A nanobody against a GIY-YIG domain protein

A tyrosine in a strand at the very start of the target chain marked the site, together with nearby leucines and a phenylalanine. The target was a GIY-YIG domain-containing protein from unclassified Chloroflexota, possibly one domain of a longer protein. Every structure, and every gain, loss or tie reported here, was estimated by computation rather than measured.

Target sequence: MTFYIYILLCADETYYTGLTSDLTRRLREHTSGKDHRAFTYSRRPVKLVWFEEIGDKETARLREKQVKNMRREKKEALAQNGKDSLEDALKSLDKGQRFKESRGNSG

Starting nanobody: QVQLVESGGGLVQAGGSLRLSCAASGRNFSDLIMGWFRQAPGKERDIVAAILWDDSNTYYADSVKGRFTISRDNAKNTVYLQMNSLKPEDTAVYYCNAFNLSGRSGGNFRSWGQGTQVTVSS

Folding the sequences together gives this model.
């Protein structure tokens, strides 16, 4: 089962680190304001600035803790590493699936 | 399953503008990452822009920053690409793309439209 560790840049310029098995749904939850208790609720809008994909839950938990404990400068480097870290992540997803079908669909 | 239909391509002179549209049908549109990719003759397909769920979460390739704007209308299940200050180098087939990032049952998927031709003449 695939897990995602991610960093959001909040409107107050703080960084939020999270772990989820469904990144797109979780990010929508952060922006929609459905979770009034979330750290990000009062700090919207939020921007996804980095994520990492991990295939193992225990490895993902350890990595999340590591990323949460990083100094601000290191989190900034993750967000800006290679200029366009989000661009690289999106391109990596695309390069692995040159016209490949989604699971259960040939669309 | 998600079906994607692009429209708005055509022939335009350099410096002109076009607006591409991509209508999505099927799954929960608001849960999808939407993007535009392009492929010029003899080149690999490359990302142009992506939008996660709102305009605070957009990405642009360096070659189009400041000229292109991606947006989405979740009520109409449609994503747009406004292309201004077009250059001959922007000539390509433009593809709409939808995907999610989920490790749950059903896994990740990626759907592509059929593409729409954009030709920019000098």

Residues were numbered sequentially along each chain, not by an antibody scheme. The nanobody's CDR3 loop met that tyrosine, target Tyr4, and its neighbours Leu23 and Phe51. CDR1 faced the target helix bearing Thr24 and Arg28, CDR2 lay along target Val46 to Leu48, and the framework met the helix bearing target Leu90 and Asp94. All mutations were in the nanobody, and each mutant was compared with the parent sequence, the best design up to that point.

1. Binding-wise, the mutant combining Asp54 to Asn and Ser102 to Phe was predicted to be impaired. Asp54 in CDR2 had only grazed target Thr31, while Ser102 in CDR3 had rested on target Asp22. The mutant could not be placed reliably. A phenyl ring may have crowded the loop, although neither mutation was tested alone.

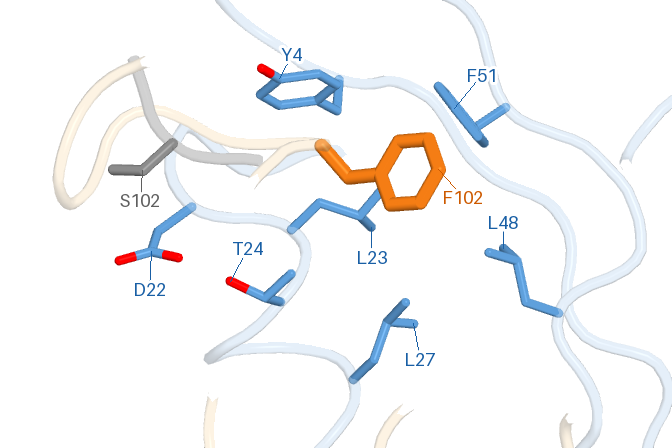
Ser102 to Phe, laid onto the parent's pose, with the old side chain gray, the new one orange and target residues, including Tyr4, Asp22 and Leu23, blue. Here and below, any dashes link polar atoms that lie close in one sampled model; the text counts only contacts that most of the models share.

2. For the complex, Ser30 to Glu with Arg104 to Ser was computed to be affinity-neutral. CDR1 position 30 merely brushed target Arg28 before and after. Arg104 in CDR3 had hydrogen-bonded to target Ser21 and packed on Asp22, but lay near the like-charged Arg25. Serine gave up both the contacts and the repulsion, which perhaps cancelled. The parent was kept.

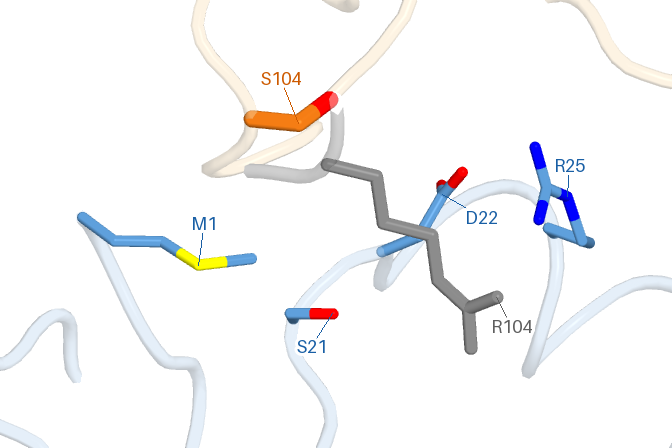
Arg104 to Ser beside target Met1, Ser21, Asp22 and Arg25.

3. Ser56 to Val improved predicted binding. This CDR2 position made only glancing contact with target Pro45, Val46 and Lys47 in either form, so the contacts did not explain the gain. Valine may have suited the nonpolar parts of that surface, or steadied the loop. The mutant became the parent sequence.

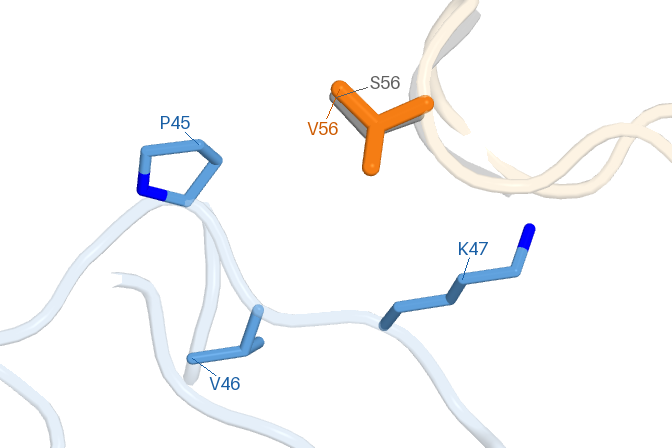
Ser56 to Val beside target Pro45, Val46 and Lys47.

4. The mutant carrying Asn57 to Ile and Phe109 to Tyr seemed, in the model, to bind far less strongly than the parent. Asn57 in CDR2 had hydrogen-bonded to the backbone of target Val46 and Leu48, which an isoleucine side chain cannot do. Phe109 in CDR3 had scarcely reached target Leu93. No dependable pose emerged, and the lost amide was the likelier cause.

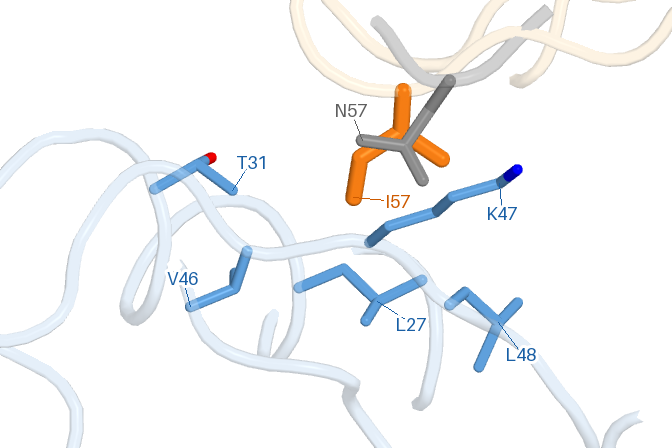
Asn57 to Ile beside target Val46, Lys47 and Leu48.

5. In predicted binding, the Tyr59 to Ala and Ser102 to Arg mutant was severely impaired. Tyr59 in CDR2 had hydrogen-bonded to the backbone of target Leu48 and packed on Leu86, both beyond alanine's reach. Arginine put a long, charged chain where Ser102 had lightly touched target Tyr4, Ser21 and Asp22. Either could have left the placement as uncertain as it was.

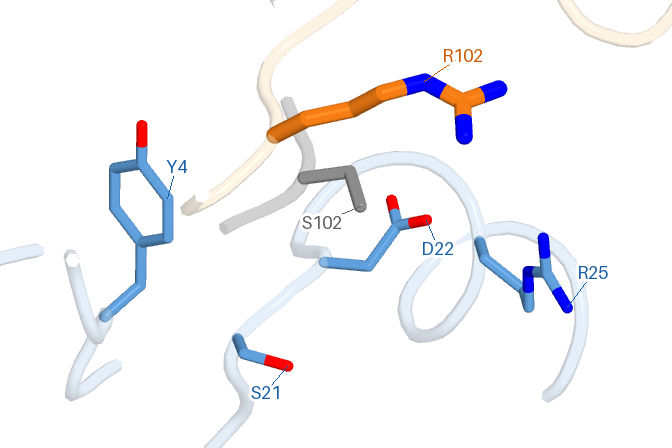
Ser102 to Arg beside target Tyr4, Ser21, Asp22 and Arg25.

6. Asn57 to Gly with Phe99 to Tyr was a strongly affinity-reducing change in the calculation. Glycine removed the amide that bonded to the target's backbone. Tyrosine added a hydroxyl to a CDR3 ring that had packed on target Leu90 and Leu93, a greasy setting for a polar group. With no trustworthy pose, the two effects could not be separated.

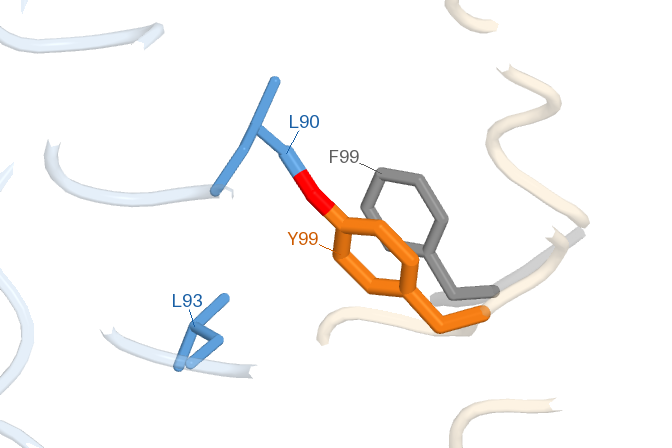
Nanobody Phe99 to Tyr beside target Leu90 and Leu93.

7. Arg104 to Ser with Asn108 to Arg strengthened modelled binding. Both CDR3 positions were peripheral. Arg104 by now only skimmed target Met1, as did its replacement, while Arg108 just reached target Thr2 where asparagine had made no steady contact. The pose shifted, bringing nanobody Arg110 against target Phe99. The gain may have come from this reseating, but could not be assigned to either mutation. Both were carried forward.

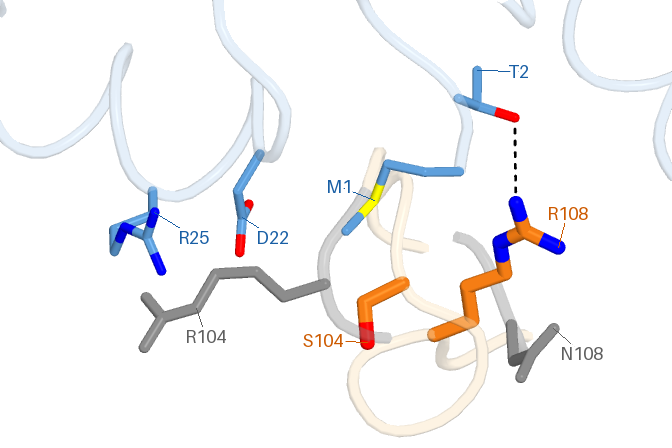
Asn108 to Arg and Arg104 to Ser near target Met1, Thr2, Asp22 and Arg25.

8. The Ser102 to Thr and Arg110 to Asn mutant appeared by computation to bind much less strongly than the parent. Arg110 in CDR3 had formed a salt bridge with target Asp94 and packed on target Leu93 and Phe99; the shorter, neutral asparagine bonded to target Gln97 instead. Thr102 packed on target Tyr4 but lost serine's backbone hydrogen bond to it. As the pose moved, nanobody Leu101 also lost its packing on Tyr4 and its backbone bond to target Leu23. Both mutations plausibly contributed.

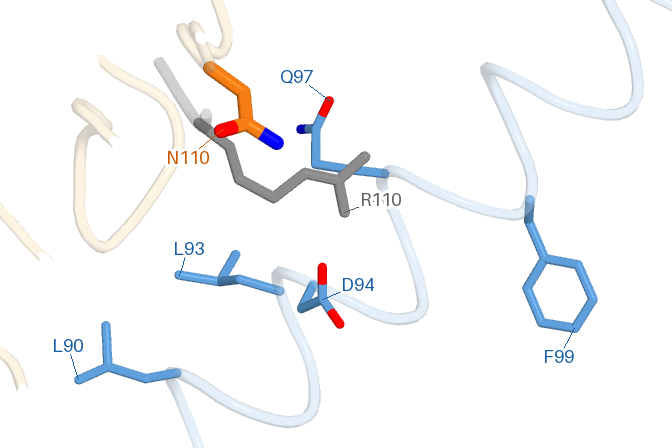
Arg110 to Asn beside target Leu93, Asp94, Gln97 and Phe99.

9. As for binding, the Leu101 to Ile mutant was expected to be impaired. This CDR3 leucine had packed on target Tyr4, Leu23 and Phe51, with its backbone bonded to Leu23 and Thr24. In a shifted pose, isoleucine still packed on Leu23 and made a backbone bond to Tyr4, but lost the rest. Since the two residues are isomers, the site apparently discriminated by shape, disfavouring a branch next to the backbone.

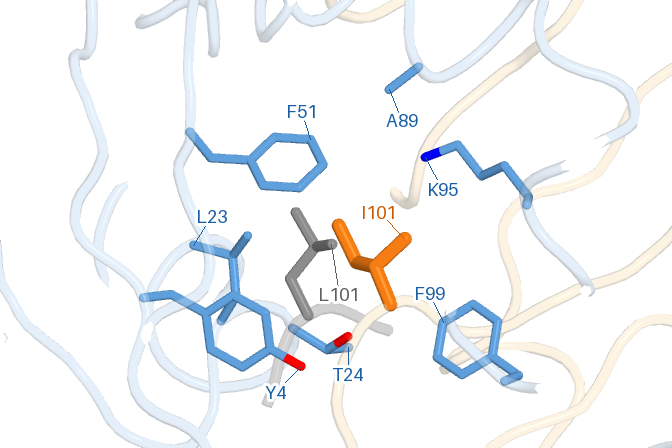
Leu101 to Ile among target Tyr4, Leu23, Thr24 and Phe51.

10. Within the modelled complex, Ser102 to Val was an affinity-reducing change. Like threonine, valine packed on target Tyr4 in place of the backbone hydrogen bond, and the neighbouring Leu101 again lost its hold on Tyr4 and its backbone bond to target Leu23. A new salt bridge from framework Asp46 to target Lys91 evidently did not compensate.

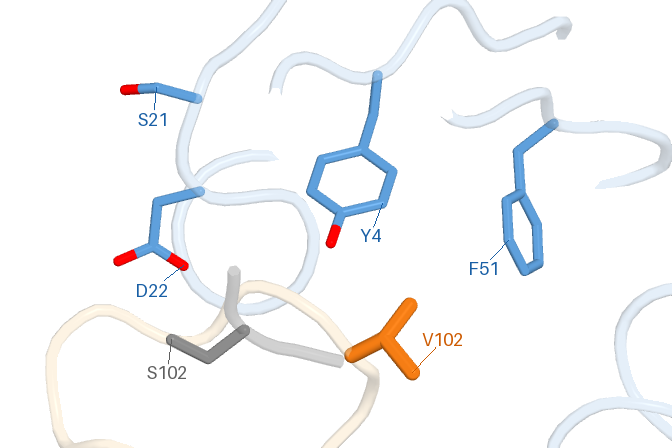
Ser102 to Val beside target Tyr4, Ser21, Asp22 and Phe51.

11. Ile33 to Asp with Asn57 to His sharply weakened predicted binding, and no reliable pose was found. Ile33 in CDR1 had been in marginal contact with target Thr24, and aspartate put a charge there. Histidine can form hydrogen bonds, but its ring probably could not reproduce the fit of Asn57 to the backbone of target Val46 and Leu48. Neither effect was isolated.

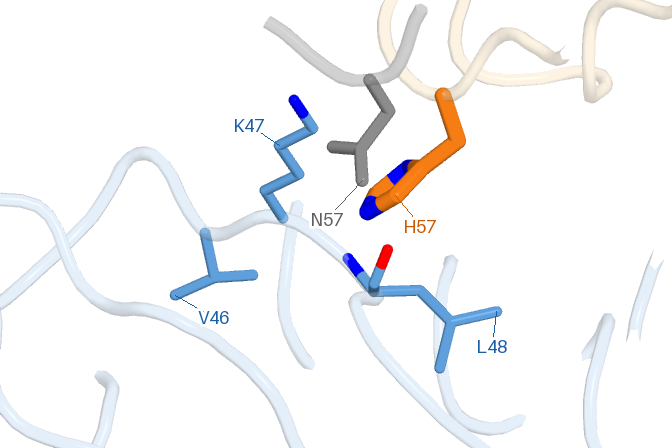
Asn57 to His beside target Val46, Lys47 and Leu48.

12. It seemed from the prediction that the Ser102 to Ala mutant bound less strongly than the parent. Alanine made only faint contact with target Tyr4 and Leu23, the backbone bond to Tyr4 disappeared, and Leu101 slipped as it had beside valine. Bulk alone therefore could not explain this position. Serine's combination of small size and a hydroxyl probably supported the shape of the loop.

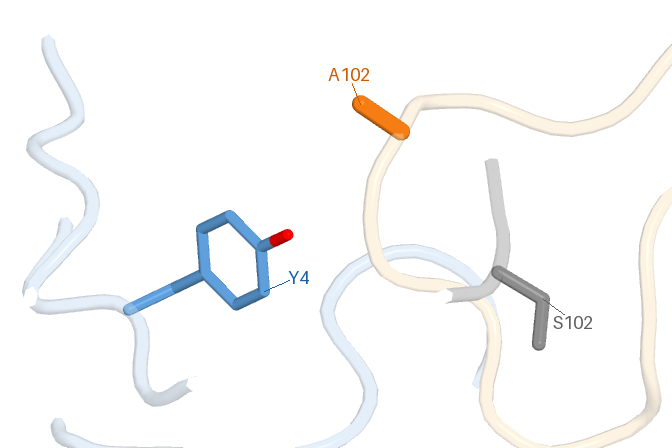
Ser102 to Ala beside target Tyr4, with the old binder laid onto the new pose.

13. Computed binding of the Asp54 to Ser and Leu101 to Trp mutant was greatly impaired, and its position on the target was unresolved. Asp54 had little contact to lose at target Thr31. The indole was the more likely problem, being much larger than the leucine that fitted against target Tyr4, Leu23 and Phe51.

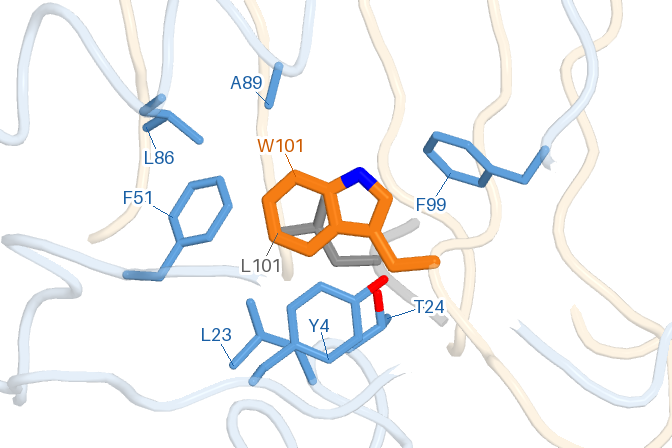
Leu101 to Trp among target Tyr4, Leu23, Thr24 and Phe51.

14. For the nanobody on its target, Asn100 to Lys with Leu101 to Gln was predicted to reduce affinity heavily. Asn100 in CDR3 had packed on target Thr24. Lysine brought positive charge toward an arginine-bearing helix, and glutamine offered an amide to leucine's largely nonpolar site. Either might have hurt, but no credible pose showed which.

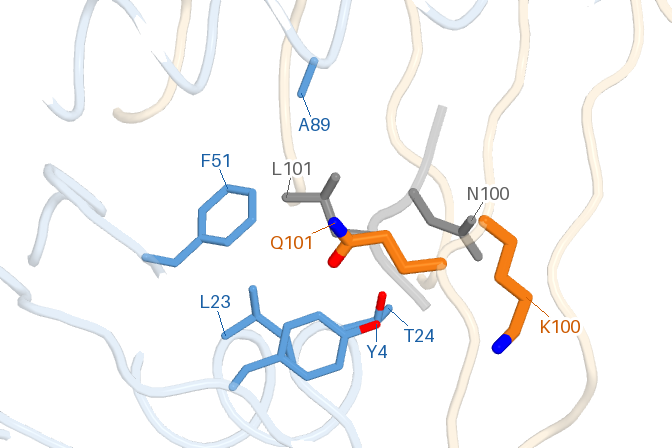
Leu101 to Gln and Asn100 to Lys near target Tyr4, Leu23, Thr24 and Phe51.

15. Asp31 to Arg with Asn100 to Tyr improved computed binding. Tyr100 kept the packing on target Thr24, and also packed on and hydrogen-bonded to target Asp22. Nanobody Ile33 settled onto Thr24, and Leu101 reached target Ala89. In CDR1, however, Arg31 exchanged a salt bridge with target Arg28 for a like-charge approach. The contacts pointed to tyrosine as the source of the gain, though no single mutant confirmed this. Both mutations entered the parent sequence.

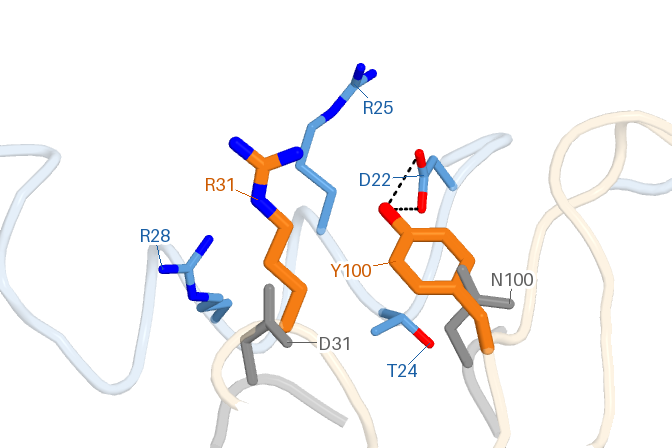
Asn100 to Tyr and Asp31 to Arg near target Asp22, Thr24, Arg25 and Arg28.

16. The Tyr59 to Gly and Leu101 to Asn mutant was modelled as binding far less strongly than the parent, with no well-defined pose. Glycine removed the ring that packed on target Leu48 and the hydroxyl suited to its backbone. Asparagine, though close to leucine in shape, was presumably too polar for target Leu23, Phe51 and Ala89.

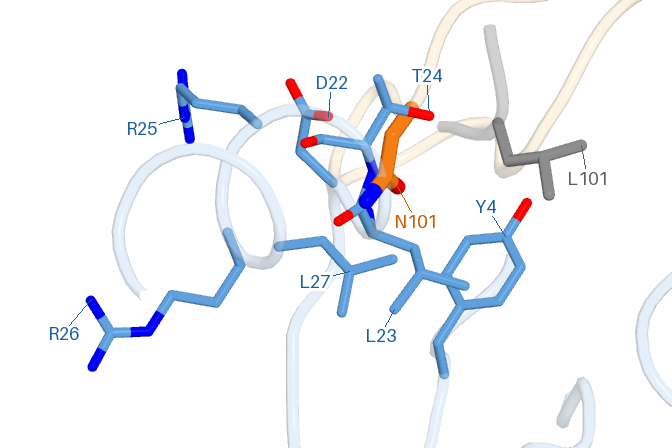
Leu101 to Asn, laid onto the parent's pose, near target Tyr4, Leu23 and Thr24.

17. Binding-wise, the Asp54 to Gly and Tyr59 to Gln mutant was predicted to be badly impaired, and could not be placed with confidence. Asp54 had still only grazed target Thr31. Glutamine could hydrogen-bond, but lacked the rigid ring that Tyr59 laid on target Leu48. That loss was a plausible cause, although a role for Asp54 in shaping CDR2 was not excluded.

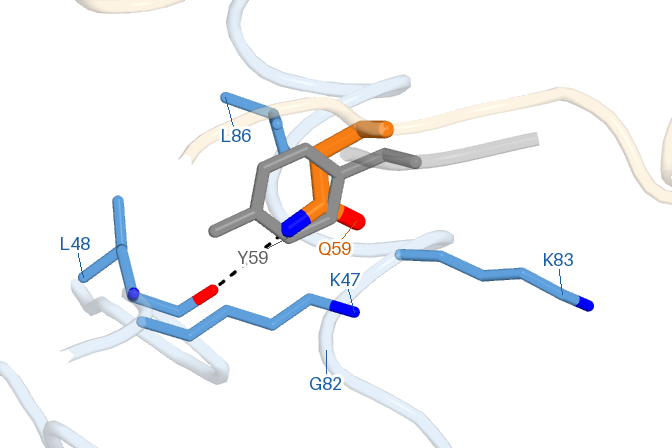
Tyr59 to Gln near target Lys47, Leu48 and Leu86.

The best design was mutant 15, carrying Asp31 to Arg, Ser56 to Val, Asn100 to Tyr, Arg104 to Ser and Asn108 to Arg. Its interface was modelled with confidence, and its predicted binding was far better than that of the starting nanobody.

Final nanobody: QVQLVESGGGLVQAGGSLRLSCAASGRNFSRLIMGWFRQAPGKERDIVAAILWDDVNTYYADSVKGRFTISRDNAKNTVYLQMNSLKPEDTAVYYCNAFYLSGSSGGRFRSWGQGTQVTVSS

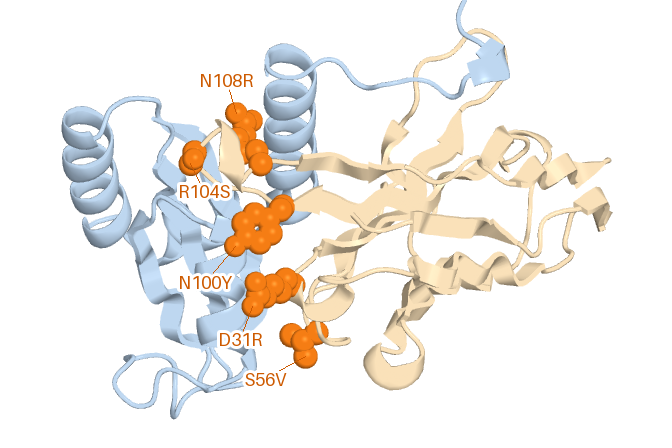
The final complex, with the target pale blue, the nanobody pale orange and the side chains that differ from the start as orange spheres.

The predictions favored a CDR3 with leucine at 101, fitted against target Tyr4, Leu23 and Phe51, and serine at 102, with the loop's backbone bonded to the target. Single mutants supported both choices. Paired mutations suggested, less directly, an asparagine at 57 and a tyrosine at 59 to bond to the backbone of the target strand around Leu48. They also pointed to a nonpolar ring at nanobody position 99 for target Leu90, a tyrosine at 100 for target Asp22 and Thr24, and an arginine at 110 for target Asp94.

There was room for change at the margins, where valine at 56 was favored and serine at 104 with arginine at 108 helped as a pair. The predictions argued against beta-branched, bulky or polar replacements for Leu101, against every tested substitute for Ser102, even alanine, and against giving up the side chains of Asn57 and Tyr59.